# Mutating a minibinder against a FrmR family regulator

The target was a bacterial DNA-binding transcriptional regulator of the FrmR family.

Target sequence: MSSDASESCCTDSALKTVQPHKRQLLQRLKRVEGQVRGIANMVEADRYCVDVLTQVQAARAALDAVSLQIMQDHLRGCVQKAVQQGEGERVIQEMVGLLAKWRG

Starting binder: SALESARFARRIEDRLRSRASRTSSPLFRTAYNEFADRAEEKGSIIEASISAPPEERRTARAQADVALMEVEIIREKMRMLDYLLAAQ

Predicted structure:
Amino acid sequence: MSSDASESCCTDSALKTVQPHKRQLLQRLKRVEGQVRGIANMVEADRYCVDVLTQVQAARAALDAVSLQIMQDHLRGCVQKAVQQGEGERVIQEMVGLLAKWRG
Amino acid sequence: SALESARFARRIEDRLRSRASRTSSPLFRTAYNEFADRAEEKGSIIEASISAPPEERRTARAQADVALMEVEIIREKMRMLDYLLAAQ
Repeated sequence: MSSDASESCCTDSALKTVQPHKRQLLQRLKRVEGQVRGIANMVEADRYCVDVLTQVQAARAALDAVSLQIMQDHLRGCVQKAVQQGEGERVIQEMVGLLAKWRG
Repeated sequence: SALESARFARRIEDRLRSRASRTSSPLFRTAYNEFADRAEEKGSIIEASISAPPEERRTARAQADVALMEVEIIREKMRMLDYLLAAQ
């Protein structure tokens, strides 16, 4: 259940988060858009299926990098707050578990 | 090149193993070693591409490029573990 925001310090009821690296994230997402468009072109051209699947895997890896950036920025904020509140060891252990379980 | 990529994957694996051996925390040691196992798996894919027969070379190279991207992600996870360890 640490799959998105945890029920502890990582839960945000405001449902908005300012991205500190917004331009970087948008540039990475723009690259992924191009990759997805390229995959669509490969499918339309009846390219060899293993080649298509490999490019799908490449696009997934690129998205995983975006996800990791977002996670890193969020985790740093949660950890800093938890340390100031005397809950640092517990929250850090939860974050290690989340990072190890997160695929990608 | 595929050779440079394979060397990079081995360096990331080695750095993760070294970190695992230096920490007294079983939680962090386990996580570092798990990431090292994944880096080893991806490094093996990259290494296999170097000796792919000609008719498989294009596909093997593409798969090695994906594996390299995955190793780069593992390196960032290592850095995050480093941050969490230092914050402890």

All structures and changes in binding described here were computed, not measured.

## 1. R58P + L84V

This variant scored far below the starting design, the first reference, and could not be docked reliably. Binder L84 had rested against target I92, M95 and V96, which a shorter valine may struggle to reach. Proline at 58 removed a positive charge near target R47, but probably disrupted the binder's third helix.

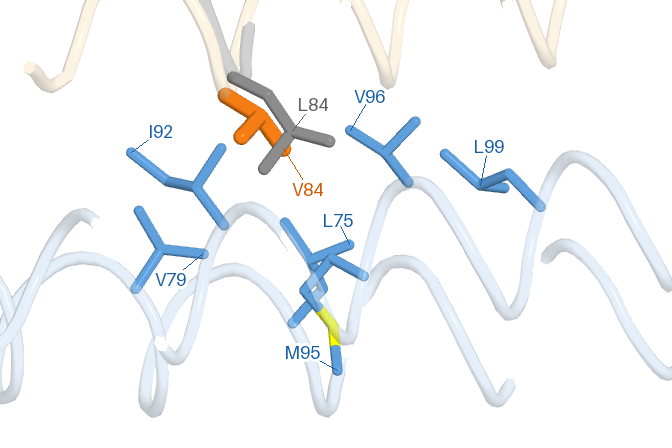
L84V beside target I92, M95 and V96, with the old side chain gray, the new one orange and target residues blue. Throughout, dashed lines are the polar contacts of just the one model drawn; some don't hold up in repeat predictions, and the text doesn't count them.

## 2. L27V + E76Y

The calculation disfavored this pair. In the binder's second helix, L27 had touched target Q93 and V96, whereas valine reached only V96. Tyrosine at 76 met target L68 just as glutamate had, and binder T59 lost its hydrogen bond to target D51.

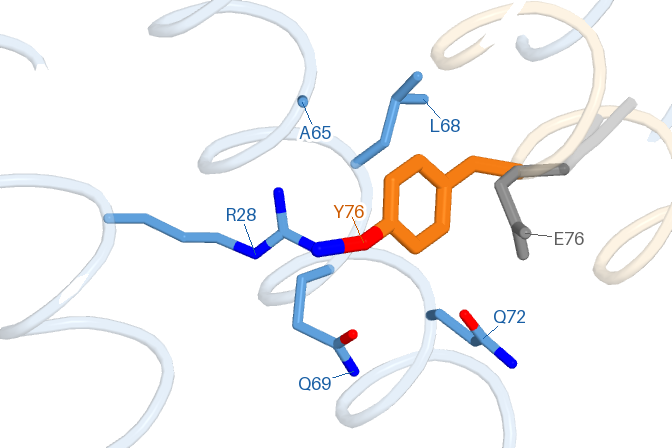
E76Y near target A65, L68 and Q72.

## 3. E76R + M80K + L81T + A87P

These mutations were predicted to be severely damaging, leaving the binding mode uncertain. Binder M80 and L81 had both contacted target L99, so lysine and threonine probably brought polarity to a hydrophobic surface. Proline may also have distorted the helix end.

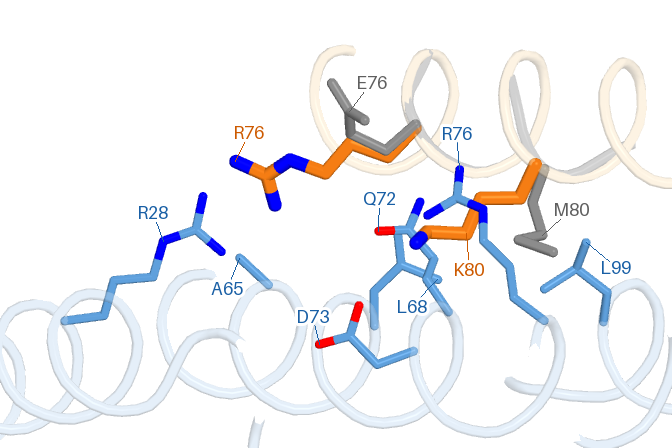
M80K and E76R laid onto the earlier design's pose, near target L68, Q72 and L99.

## 4. F35W + A62R + E76Y + Y83E

The variant scored far below the reference, with no trustworthy complex. Binder F35 had covered target L99 and A100, and binder Y83 had leaned against target R76. Glutamate might in principle pair with that arginine, but it sacrificed a broad ring, while the other mutations all added bulk.

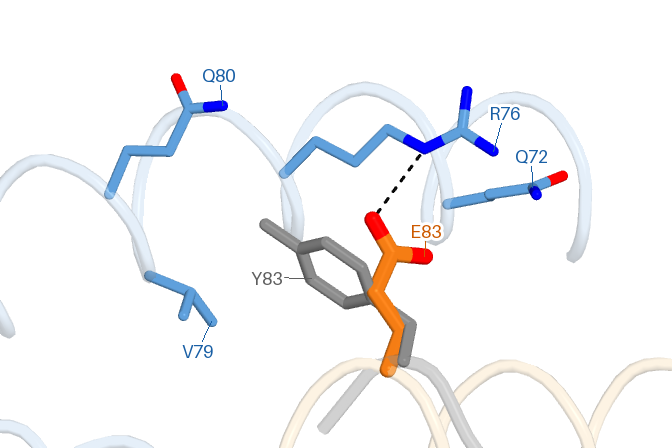
Y83E near target R76, V79 and Q80.

## 5. A31L + R58H + K77L

This combination was strongly disfavored, and its placement was unresolved. Binder K77 had contacted target L68 and W102 and hydrogen-bonded to the W102 backbone. A leucine side chain cannot make that bond, one plausible cost among the three changes.

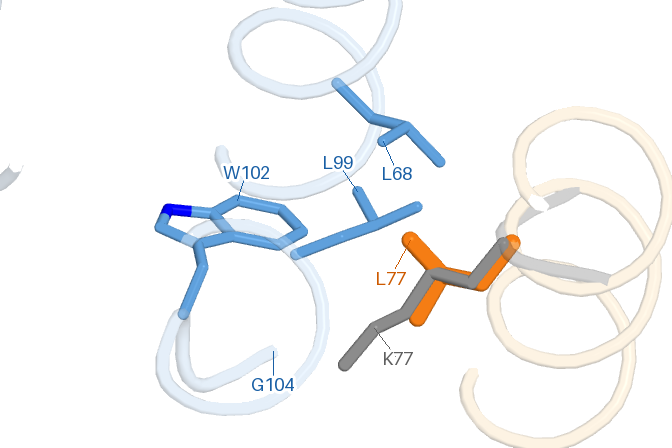
K77L laid onto the earlier design's pose, near target L68, L99 and W102.

## 6. F35V + Q63R + E76N + Q88R

Predicted binding was essentially unchanged, and the reference stayed. At the binder's tip, R88 contacted target I92 and formed a salt bridge with target E89. That may have offset the losses: V35 only grazed target A100, R63 left target T54, and binder T59 lost its bond to target D51. Binder N76 still met target L68.

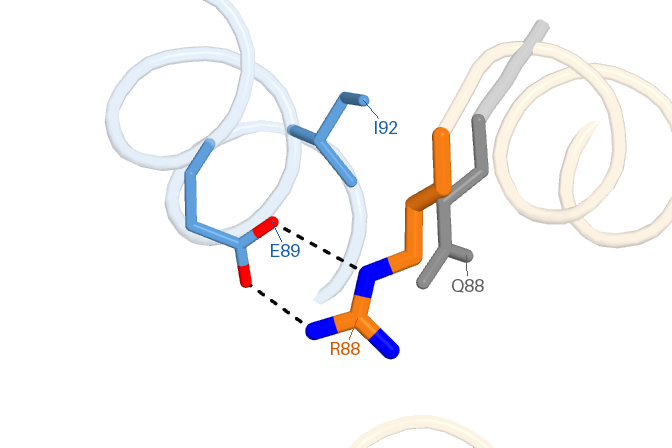
Q88R beside target E89 and I92.

## 7. E76G + M80I

Predicted to bind more tightly, this variant became the reference. Binder M80 had contacted target Q72 and L99; isoleucine kept both and added M71 and L75, suggesting a better fit to this largely hydrophobic patch. Glycine gave up most contact with target L68, although its small size may have eased the helices together. Binder K77 lost target L68, and binder L84 lost target V96.

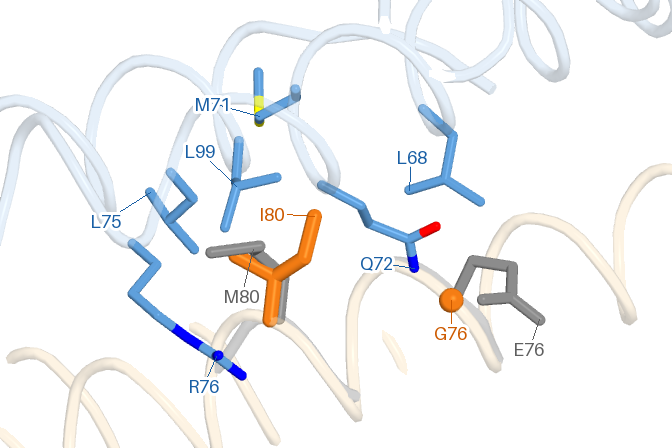
M80I and E76G near target L68, M71, Q72, L75 and L99.

## 8. L27R + E34Q + F35K + I80N

The variant fell far below the new reference and yielded no dependable structure. Binder L27, F35 and I80 had together covered target M71, L75, V96, L99 and A100. Making all three charged or polar probably removed much of the hydrophobic interface.

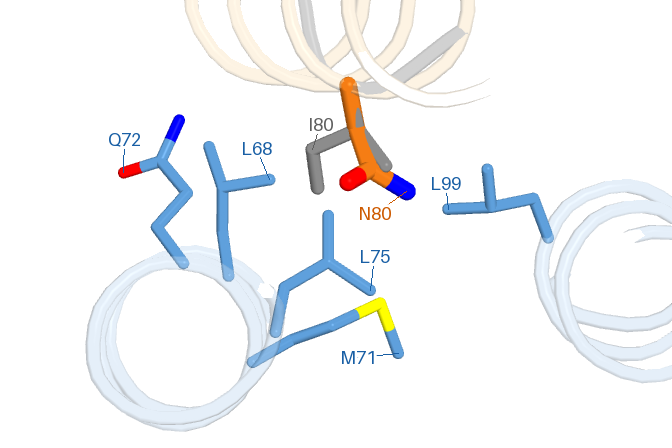
I80N laid onto the earlier design's pose, near target M71, L75 and L99.

## 9. A31R + A62S

Both mutations together were predicted to be tolerated, but neither was kept. Binder A31 had only brushed target V96, whereas arginine lay against V96 and A100. Serine, like alanine, skimmed target T54. The added contact brought no evident benefit.

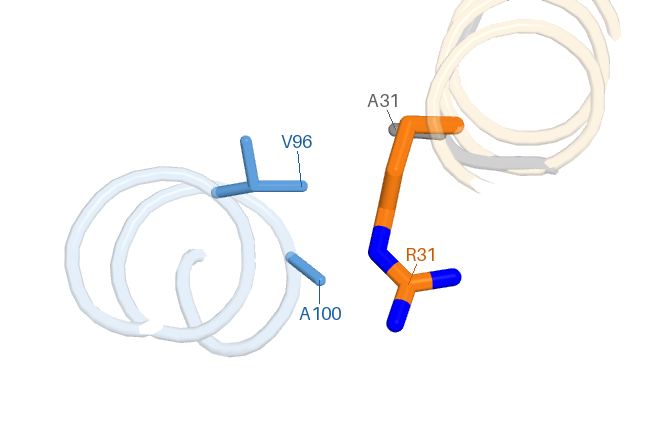
A31R beside target V96 and A100.

## 10. I12V + E40R + M69K + R79E

The calculation favored this set, which became the reference. The contacts did not explain why. Binder positions 12 and 40 stayed clear of the target, K69 kept just a trace of methionine's contact with target A61 and A62, and E79 grazed target Q72. Altered charge or helix stability may have contributed.

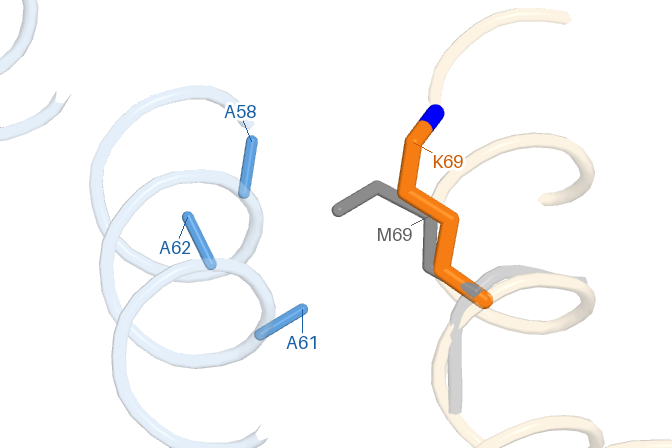
M69K near target A58, A61 and A62.

## 11. E34V + T59V + G76L

Much weaker binding was predicted. Leucine at 76 restored contact with target L68, but binder V66, I80 and Y83 lost target A58, M71 and V79, respectively. The added bulk may have propped the helices apart. The two new valines also shed faint contacts with target A100 and D51.

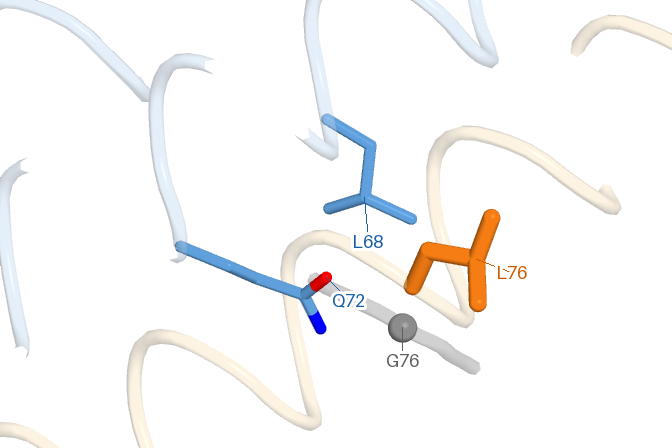
G76L beside target L68 and Q72.

## 12. F28L + R38S + K77R + Y83H

This variant scored far below the reference. Binder R77 gained a salt bridge to target D64 and contacts with L99 and R103, keeping the backbone bond to W102 but not to G104. The three smaller residues all lost partners on the target: L28 lost I92, S38 lost R103, and H83 lost R76 and V79. Those losses plausibly outweighed the gains.

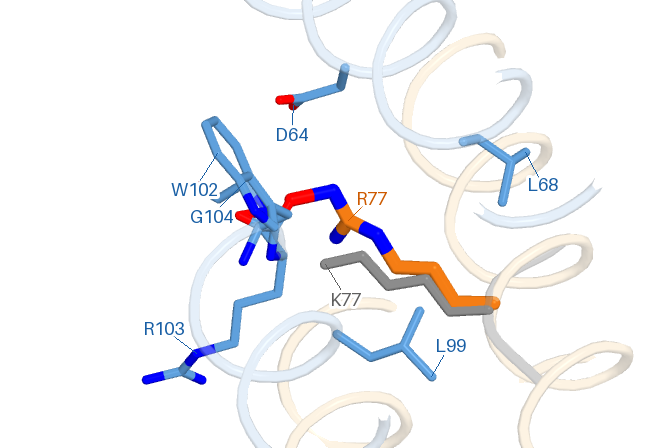
K77R among target D64, L99, W102, R103 and G104.

## 13. E70F + K77Y

The pair was predicted to be highly damaging, and the binder adopted a different pose. Binder F70 now met target L68, M71, L99 and W102. Binder Y77 contacted target L75 and M95 and hydrogen-bonded to H74 and the M71 backbone, replacing lysine's bonds to the target's terminal loop. These contacts came with rearrangement, so they were not additions to the old interface.

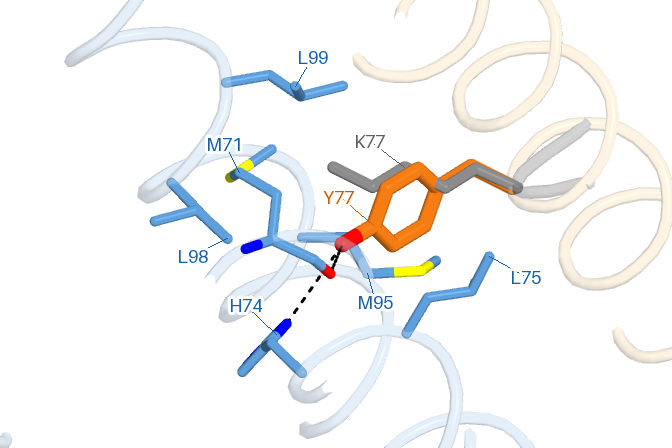
K77Y, with the old binder laid onto the new pose, near target M71, H74, L75 and M95.

## 14. F28L + R38E + R58T

The calculation strongly disfavored this variant. Binder L28 again lost target I92, and T58 gave up the salt bridge that R58 made with target D51 in this reference. Binder E38 removed a like-charge pairing with target R103 but scarcely reached that residue. Binder F35 and I80 also lost target A100 and L75, respectively, suggesting wider loosening.

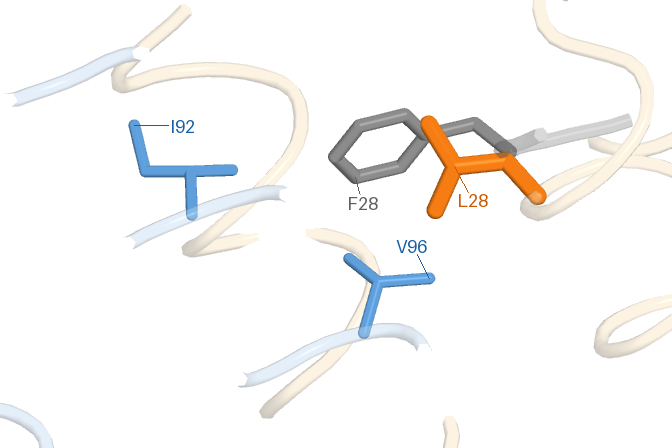
F28L beside target I92 and V96.

## 15. Q63T + V66I + E70Y

This trio was predicted to be advantageous and became the reference. Binder E70 had only grazed target A61. Tyrosine lay against target A61, D64 and G104 and hydrogen-bonded to D64 and the A61 backbone. Its ring and hydroxyl offer the likeliest explanation, though it was not tested alone. Binder I66 retained target Q57 and A58, T63 lost target T54, and binder I73 shifted from target A61 to A65.

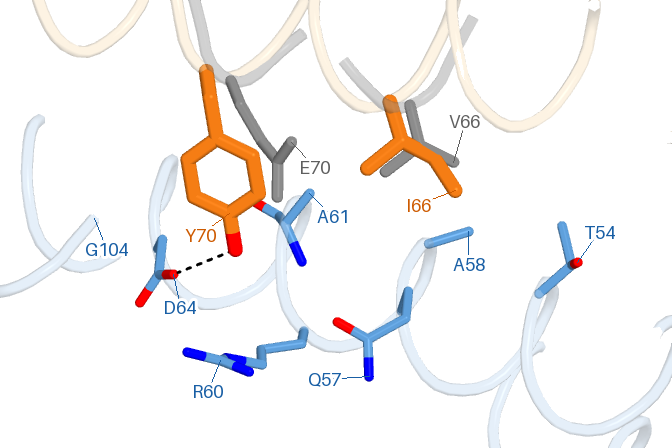
V66I and E70Y near target Q57, A58, A61, D64 and G104.

## 16. A31R + F35V

The variant scored below the reference. Binder R31 again reached target V96 and A100, but V35 lost phenylalanine's contacts with target L99 and A100. Binder R38 also lost its bonds to the target backbone at A100 and W102, while smaller shifts affected binder I66 and L84. Each mutation had appeared in a tolerated variant, so their effects may depend on the surrounding sequence.

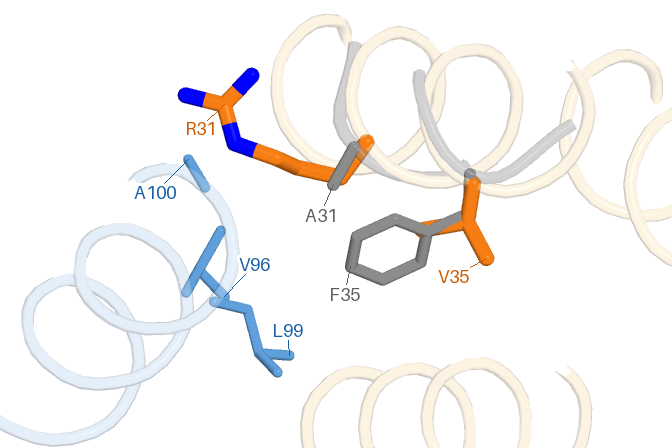
A31R and F35V near target V96, L99 and A100.

## What the predictions favor for this target

Variant 15 was the best overall and scored far above the start, with a confidently modelled interface. It carried I12V + E40R + Q63T + V66I + M69K + E70Y + E76G + R79E + M80I.

Final binder: SALESARFARRVEDRLRSRASRTSSPLFRTAYNEFADRAREKGSIIEASISAPPEERRTARATADIALKYVEIIRGKMEILDYLLAAQ

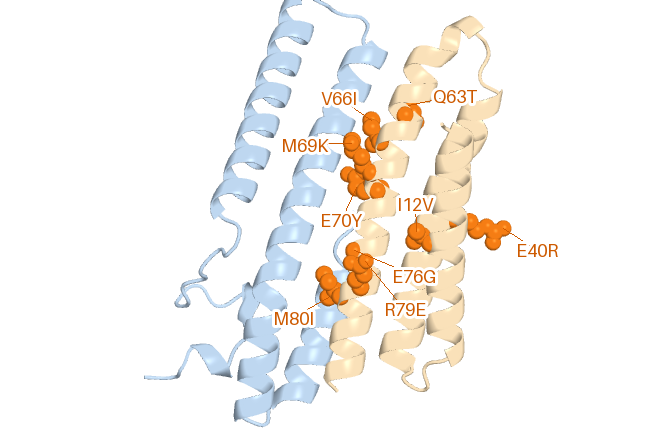
The final complex, with the target pale blue, the binder pale orange and side chains that differ from the start as orange spheres.

The predictions favored hydrophobic coverage of target M71, L75, V79, I92, M95, V96, L99 and A100. Binder L27, F28 and F35 supplied it from the second helix, and I80, L81, Y83 and L84 from the third. Further along the target, binder I66 and I73 covered the stretch from Q57 to L68, with a tyrosine at 70 offering both surface and hydrogen bonds near A61 and D64. The target's terminal loop suited long hydrogen-bond donors, with binder R38 and K77 reaching its backbone. Glycine at binder 76 accompanied a gain, though only alongside I80.

The calculations argued against prolines in the third helix, bulky residues at binder 76, replacing K77, and shrinking or polarizing the hydrophobic core. Because mutations always came in groups, these preferences remain inferences.